# Designing a minibinder for a LytTr DNA-binding domain protein from Paenibacillaceae

Target sequence: MKENYEIFGVKVVGEKEYGEHEFFSIEDIYFIDIWSPKKNYHVPRIHTKDGTYTVPLTLEAFKKGFSCFSHFVQLDNGNLVNIKQIERVVETAYATTVHFKNCKESANVSRNKKHIITHILDRDRRPK

Starting binder: MKTLEEYKKLAKKAWELFLESDPEEVENGRPIAKVYEEEEPGKPPASNAILILPNGEPEVFYF

The predicted pose of the binder on its target:
Amino acid sequence: MKENYEIFGVKVVGEKEYGEHEFFSIEDIYFIDIWSPKKNYHVPRIHTKDGTYTVPLTLEAFKKGFSCFSHFVQLDNGNLVNIKQIERVVETAYATTVHFKNCKESANVSRNKKHIITHILDRDRRPK
Amino acid sequence: MKTLEEYKKLAKKAWELFLESDPEEVENGRPIAKVYEEEEPGKPPASNAILILPNGEPEVFYF
Repeated sequence: MKENYEIFGVKVVGEKEYGEHEFFSIEDIYFIDIWSPKKNYHVPRIHTKDGTYTVPLTLEAFKKGFSCFSHFVQLDNGNLVNIKQIERVVETAYATTVHFKNCKESANVSRNKKHIITHILDRDRRPK
Repeated sequence: MKTLEEYKKLAKKAWELFLESDPEEVENGRPIAKVYEEEEPGKPPASNAILILPNGEPEVFYF
């Protein structure tokens, strides 16, 4: 039986506008990227089903803490992606991105990481 | 082992220190790392993340 884990983080309610600290489940995380809310500071921006959160931590700290969860994978130098939540992959001449259900934001995929998502999408593809 | 309220206080304090940080007042522009090093000596200074298990017990990940 899987256990649910939650994080206590700050709700981002607008550009540089913050709400209260709230718990959110790691299972609801779509992806985490890097964000600079203050000059020279880089903190994780955590995109979830219930909105966007942040904490005063580094992305590298999250990578280490999430290493026990095999479905959180770095697809670009600046992200950590919940590959269970990927709905669609978009390739253009200039970029590859992954997209999430009911989420406007997308995560970048570096060229040398594309093999990770192609395999996953082939596994989940059921045309009939 | 910390209680849920103690973990919540640590998270809120870390955020308050982050908000109060001024890059011009800190020599190398890394107040986040300094805050964690000063707040929890002898532990990895990188960060704290609080996870709540399904049974309601808190767990702190030191990254």

All structures and binding effects described here come from calculation, not experiment.

## Design 1: I32->R

What happens when I32, in the binder's third helix, becomes arginine?

Result: Predicted affinity is about the same, so the starting binder remains the working design. I32 only grazes target P56, and arginine finds no lasting partner.

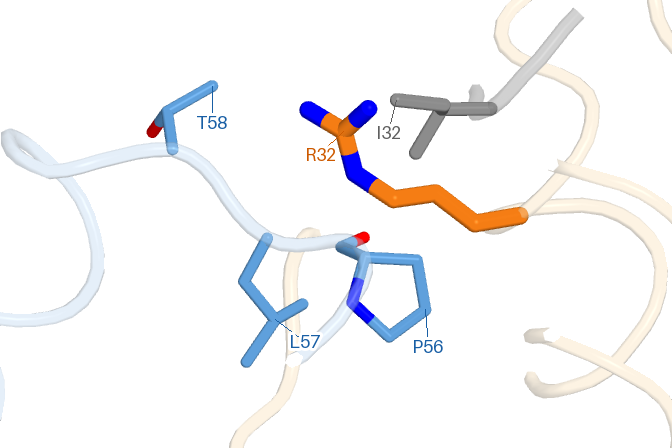
I32->R near target P56, L57 and T58, with the old binder overlaid on the new pose, the old side chain gray, the new orange and target residues blue. Throughout, dashed lines are the polar contacts of just the one model drawn; the description keeps to bonds found in a majority of the models.

## Design 2: L19->V and I32->N

How does the binder fare with valine at 19, in its first helix, and asparagine at 32?

Result: Predicted binding hardly changes, and neither change is kept. Valine preserves the hydrogen bond to target K38, which uses the binder's backbone. N32 makes no stable contact, and binder L4 leaves target F23.

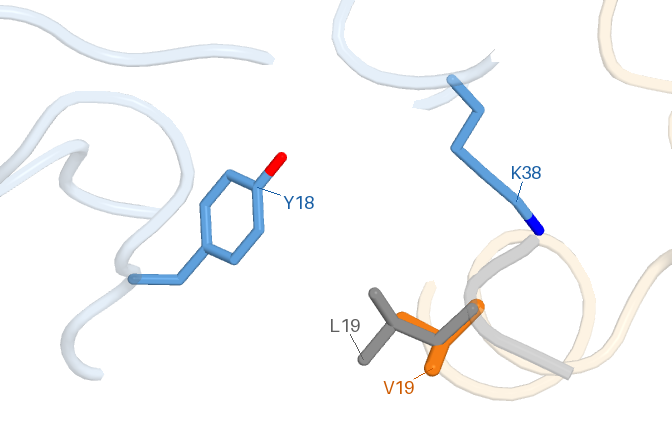
L19->V beside target Y18 and K38.

## Design 3: K8->P

What does proline do at position 8 of the first helix?

Result: Predicted affinity falls, and K8 stays. The lysine lies against target F8 and F23, whereas the proline variant cannot be placed reliably. Proline lacks a backbone amide hydrogen and probably disturbs the helix.

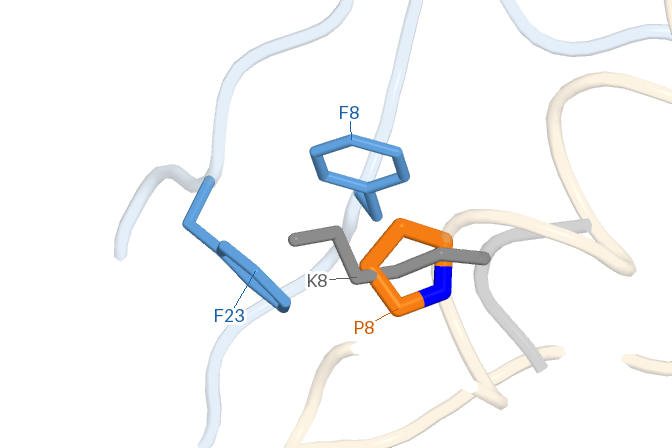
K8->P beside target F8 and F23.

## Design 4: F63->I

What follows when isoleucine replaces the phenylalanine ending the binder's second strand?

Result: The calculation has no clear preference, so F63 is retained. Its ring touches target A61, F62, K64 and G65. Isoleucine holds none of these, the binder shifts, and its L4 loses target F23. The contacts do not explain why this costs so little.

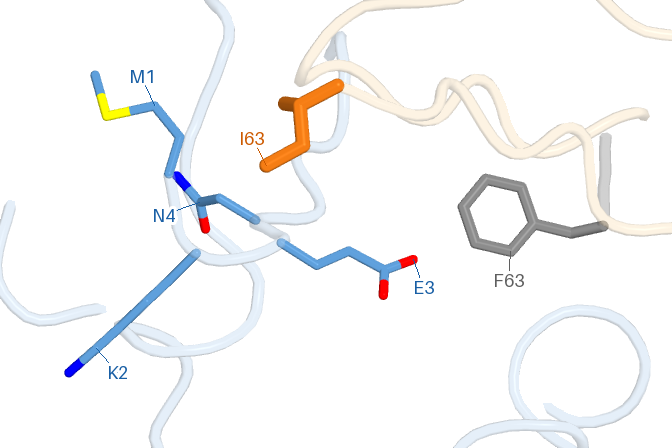
F63->I with target M1, K2, E3 and N4, the old binder overlaid on the new pose.

## Design 5: D22->T and I32->V

What is the effect of threonine at loop position 22 together with valine at 32?

Result: Predicted affinity rises sharply, and this becomes the working design. V32 rests against target P56, which isoleucine only brushed, while T22, like the aspartate, just skims target Y41.

The binder also repositions. Its L19 meets target Y18, its P23 meets target N40, and its S21 backbone hydrogen-bonds to target Y41, while its F18 lets go of target P37 and K38. The gain may come from this overall fit, and neither change can be credited alone.

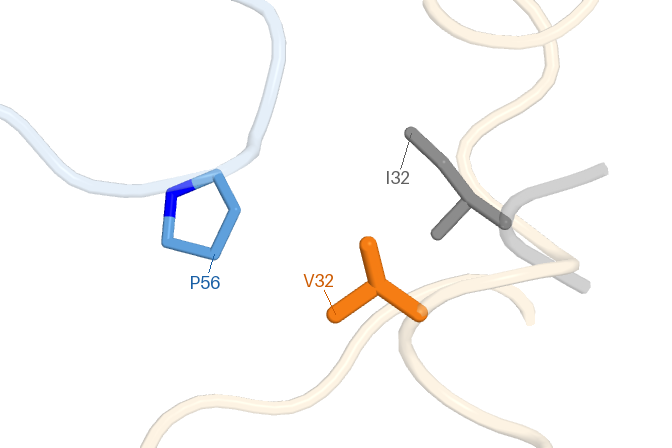
I32->V beside target P56, the old binder overlaid on the new pose.

## Design 6: P54->K

How does lysine compare with proline at the end of the binder's first strand?

Result: The design is predicted to bind better, and K54 is carried forward. Both residues touch target Y5, but binder N55 now forms a backbone hydrogen bond with target N4. Binder I52 also gains target I7, and binder F18 gains target L57. Removing proline plausibly frees the backbone to extend its pairing with the target.

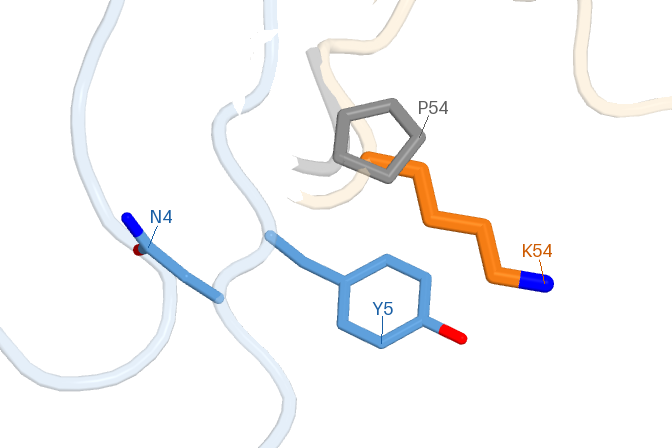
P54->K beside target N4 and Y5.

## Design 7: F61->L

What if F61, in the second strand, becomes leucine?

Result: Predicted affinity holds about level, and the working design keeps F61. Leucine contacts target F66 in place of G65, while binder F18 loses target L57. One nonpolar contact may compensate for another.

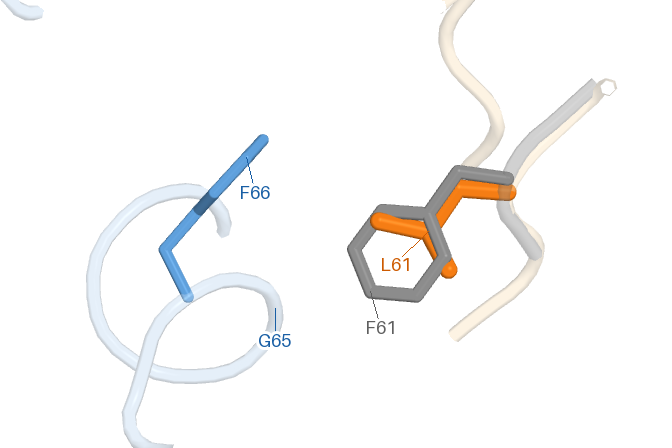
F61->L beside target G65 and F66.

## Design 8: L53->M and F63->G

How do methionine in the first strand and glycine in the second affect the binder?

Result: The pair is disfavored by the calculation and dropped. M53 keeps leucine's backbone bond to target E6 and its contact with target F23, but no longer nestles against E6. F63 covers target L57, A61 and G65, whereas glycine scarcely reaches that patch. Binder F18 and I50 lose target L57 and I7, respectively. Reduced packing is a likely cause, though either change could be responsible.

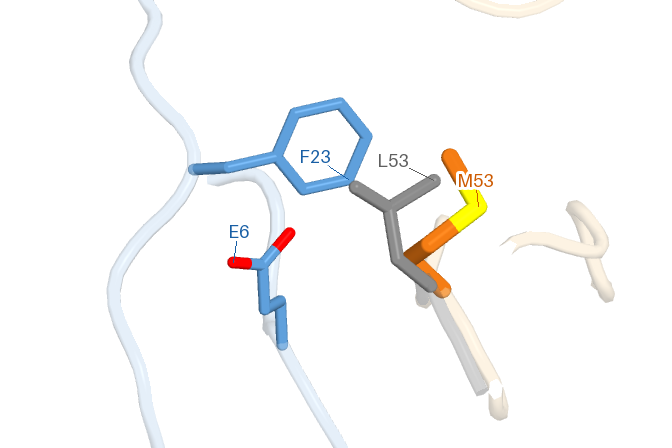
L53->M beside target E6 and F23.

## Design 9: K8->S and I52->P

What comes of serine in the first helix combined with proline in the first strand?

Result: Predicted affinity decreases steeply, and both changes are discarded. In the working design, K8 touches target F8, and I52 lies against target Y5 and I7. The variant has no dependable pose. Proline may distort the pairing strand, but serine's share is unknown.

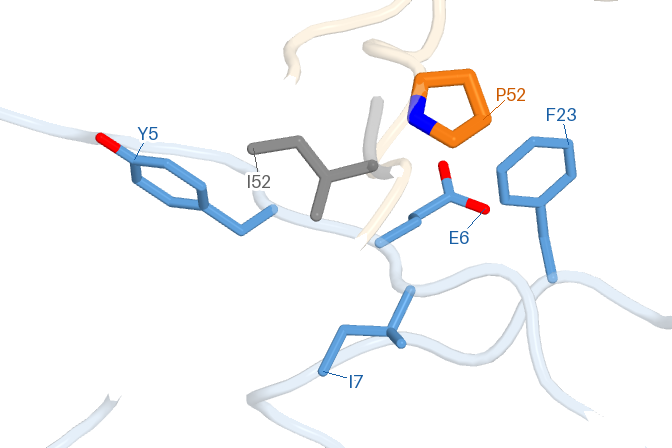
I52->P near target Y5, E6, I7 and F23, the variant overlaid on the earlier pose.

## Design 10: L51->W

What does tryptophan do at position 51 of the first strand?

Result: This design is predicted to bind far worse, so L51 stays. Leucine pairs its backbone with target F8 and fits its side chain against target F8 and F23. Tryptophan loses that bond and only grazes target E6, I7 and F8. Despite new contacts elsewhere, binder V32 loses target P56, and binder F18 and N48 lose target L57. The indole ring is probably too bulky to let the strands meet.

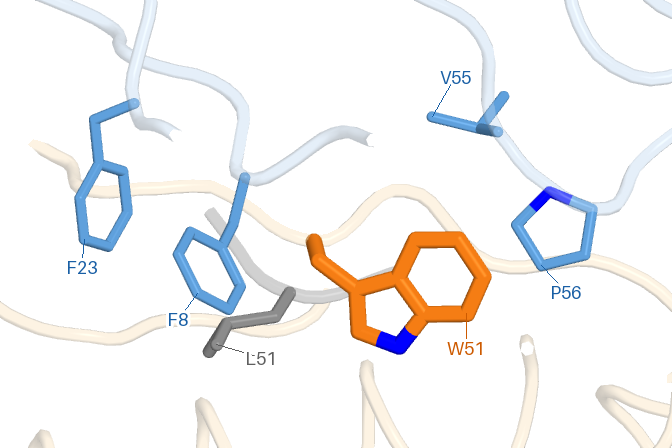
L51->W among target F8, F23, V55 and P56.

## Design 11: P23->S and I52->K

What happens with serine at 23, in the second helix, and lysine at 52?

Result: The calculation strongly disfavors the pair, leaving the working design as it is. P23 sits against target N40 and Y41, whereas serine merely brushes Y41. K52 keeps target Y5 but loses I7, suggesting that a charged side chain is a poor substitute on this nonpolar surface. Binder F18 also moves from target L57 toward P37 and K38. The effects of the two changes cannot be separated.

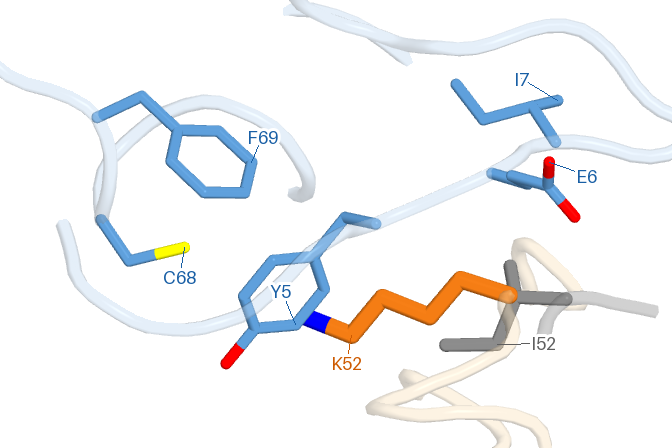
I52->K near target Y5, E6, I7, C68 and F69.

## Design 12: V26->A

How does alanine compare with valine at 26, in the second helix?

Result: Predicted affinity increases, and A26 joins the working design. Both side chains contact target Y41. Elsewhere, binder F61 gains target F66, and binder F18 loses target L57. Alanine is smaller and suits helices better, which may help, though the contacts give no clear explanation.

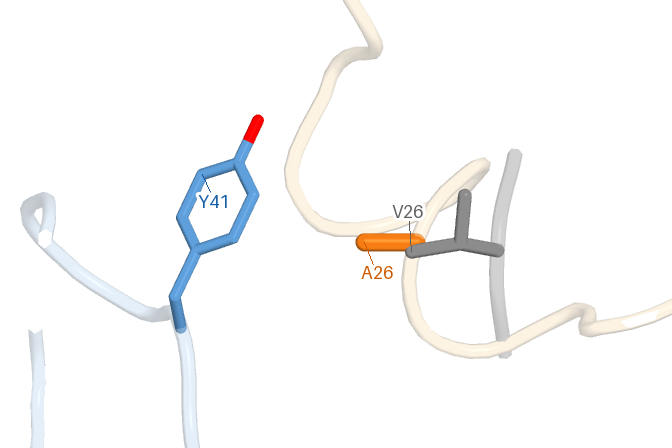
V26->A beside target Y41.

## Design 13: F63->S

What if the binder ends in serine?

Result: Predicted affinity falls, so F63 remains. Of the ring's target partners L57, A61 and G65, serine retains only A61. Binder I50 and F61 also lose target I7 and F66, respectively. Since isoleucine is tolerated in the starting binder, nonpolar bulk may matter more than the ring itself.

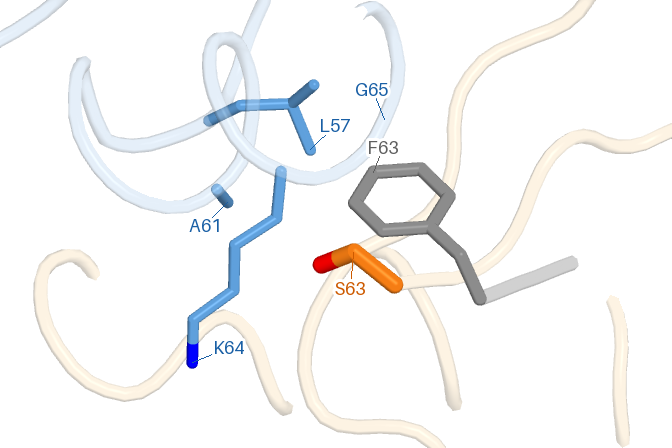
F63->S near target L57, A61, K64 and G65.

## Design 14: I52->L and L53->N

How do leucine and asparagine fare at these adjacent first-strand positions?

Result: There is a large decrease in predicted affinity, and neither is adopted. L52 keeps target I7 but loses Y5. N53 retains the backbone bond to target E6 and still touches target F23, but loses the packing against E6. Both replacements are less inclined to form strands, and asparagine puts a polar group beside an aromatic ring, so either may contribute.

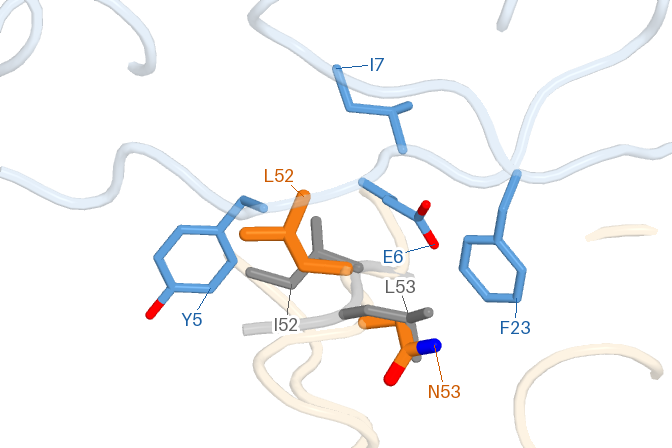
I52->L and L53->N beside target Y5, E6, I7 and F23.

## Design 15: F61->V

What does valine do at position 61 of the second strand?

Result: The variant is predicted to bind worse and is set aside. F61 reaches target G65 and F66, while valine makes no lasting contact. Binder I50 and L51 also lose target I7 and F23, respectively. Given the earlier tolerance of leucine, valine is probably too short.

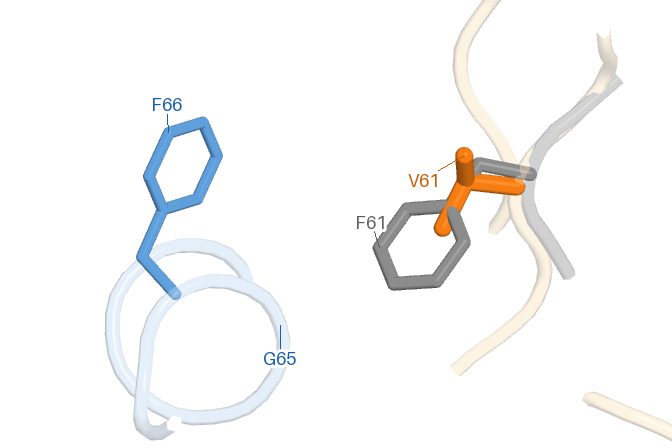
F61->V beside target G65 and F66.

## Design 16: L17->V and L19->D

What follows from valine at 17 and aspartate at 19, both in the first helix?

Result: The pair is favored by the calculation and kept. Neither residue at 17 holds a target contact. D19 gives up leucine's contact with target Y18, keeps the backbone bond to target K38 and adds a salt bridge to that lysine. Charge pairing is a plausible reason, although D19 is not tested alone.

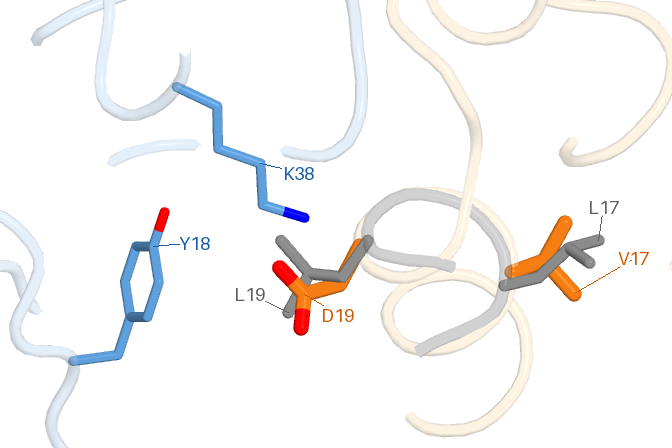
L19->D and L17->V with target Y18 and K38.

## The final design

The best design overall carries L17->V, L19->D, D22->T, V26->A, I32->V and P54->K. It is predicted to bind far better than the start, with a confidently modelled interface.

Final binder: MKTLEEYKKLAKKAWEVFDESTPEEAENGRPVAKVYEEEEPGKPPASNAILILKNGEPEVFYF

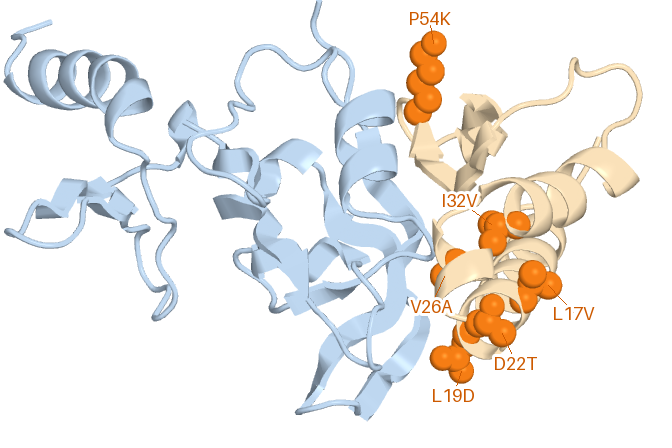
The whole final complex, with the target pale blue, the binder pale orange and side chains that differ from the start as orange spheres.

## What this target wants from a binder

The predictions favor a binder strand that pairs with the target's backbone, joining binder L51, L53 and N55 to target F8, E6 and N4. Medium-sized nonpolar side chains suit it: binder L51 and L53 face target F23, and binder I52 faces target Y5 and I7. Lysine is preferred to proline at 54.

In the binder's first helix, aromatic W15 and F18 cover the surface around target P56, though neither is varied. Binder P23 and a small residue at 26 meet target Y41. Binder positions 61 and 63 favor sizeable nonpolar side chains near target G65. Aspartate at 19, facing target K38, is favored together with V17, as is T22 with V32.

The predictions argue against proline at binder position 8, tryptophan at 51, valine at 61 and serine at 63. Paired changes also suggest avoiding proline, charged or polar residues in the middle of the pairing strand.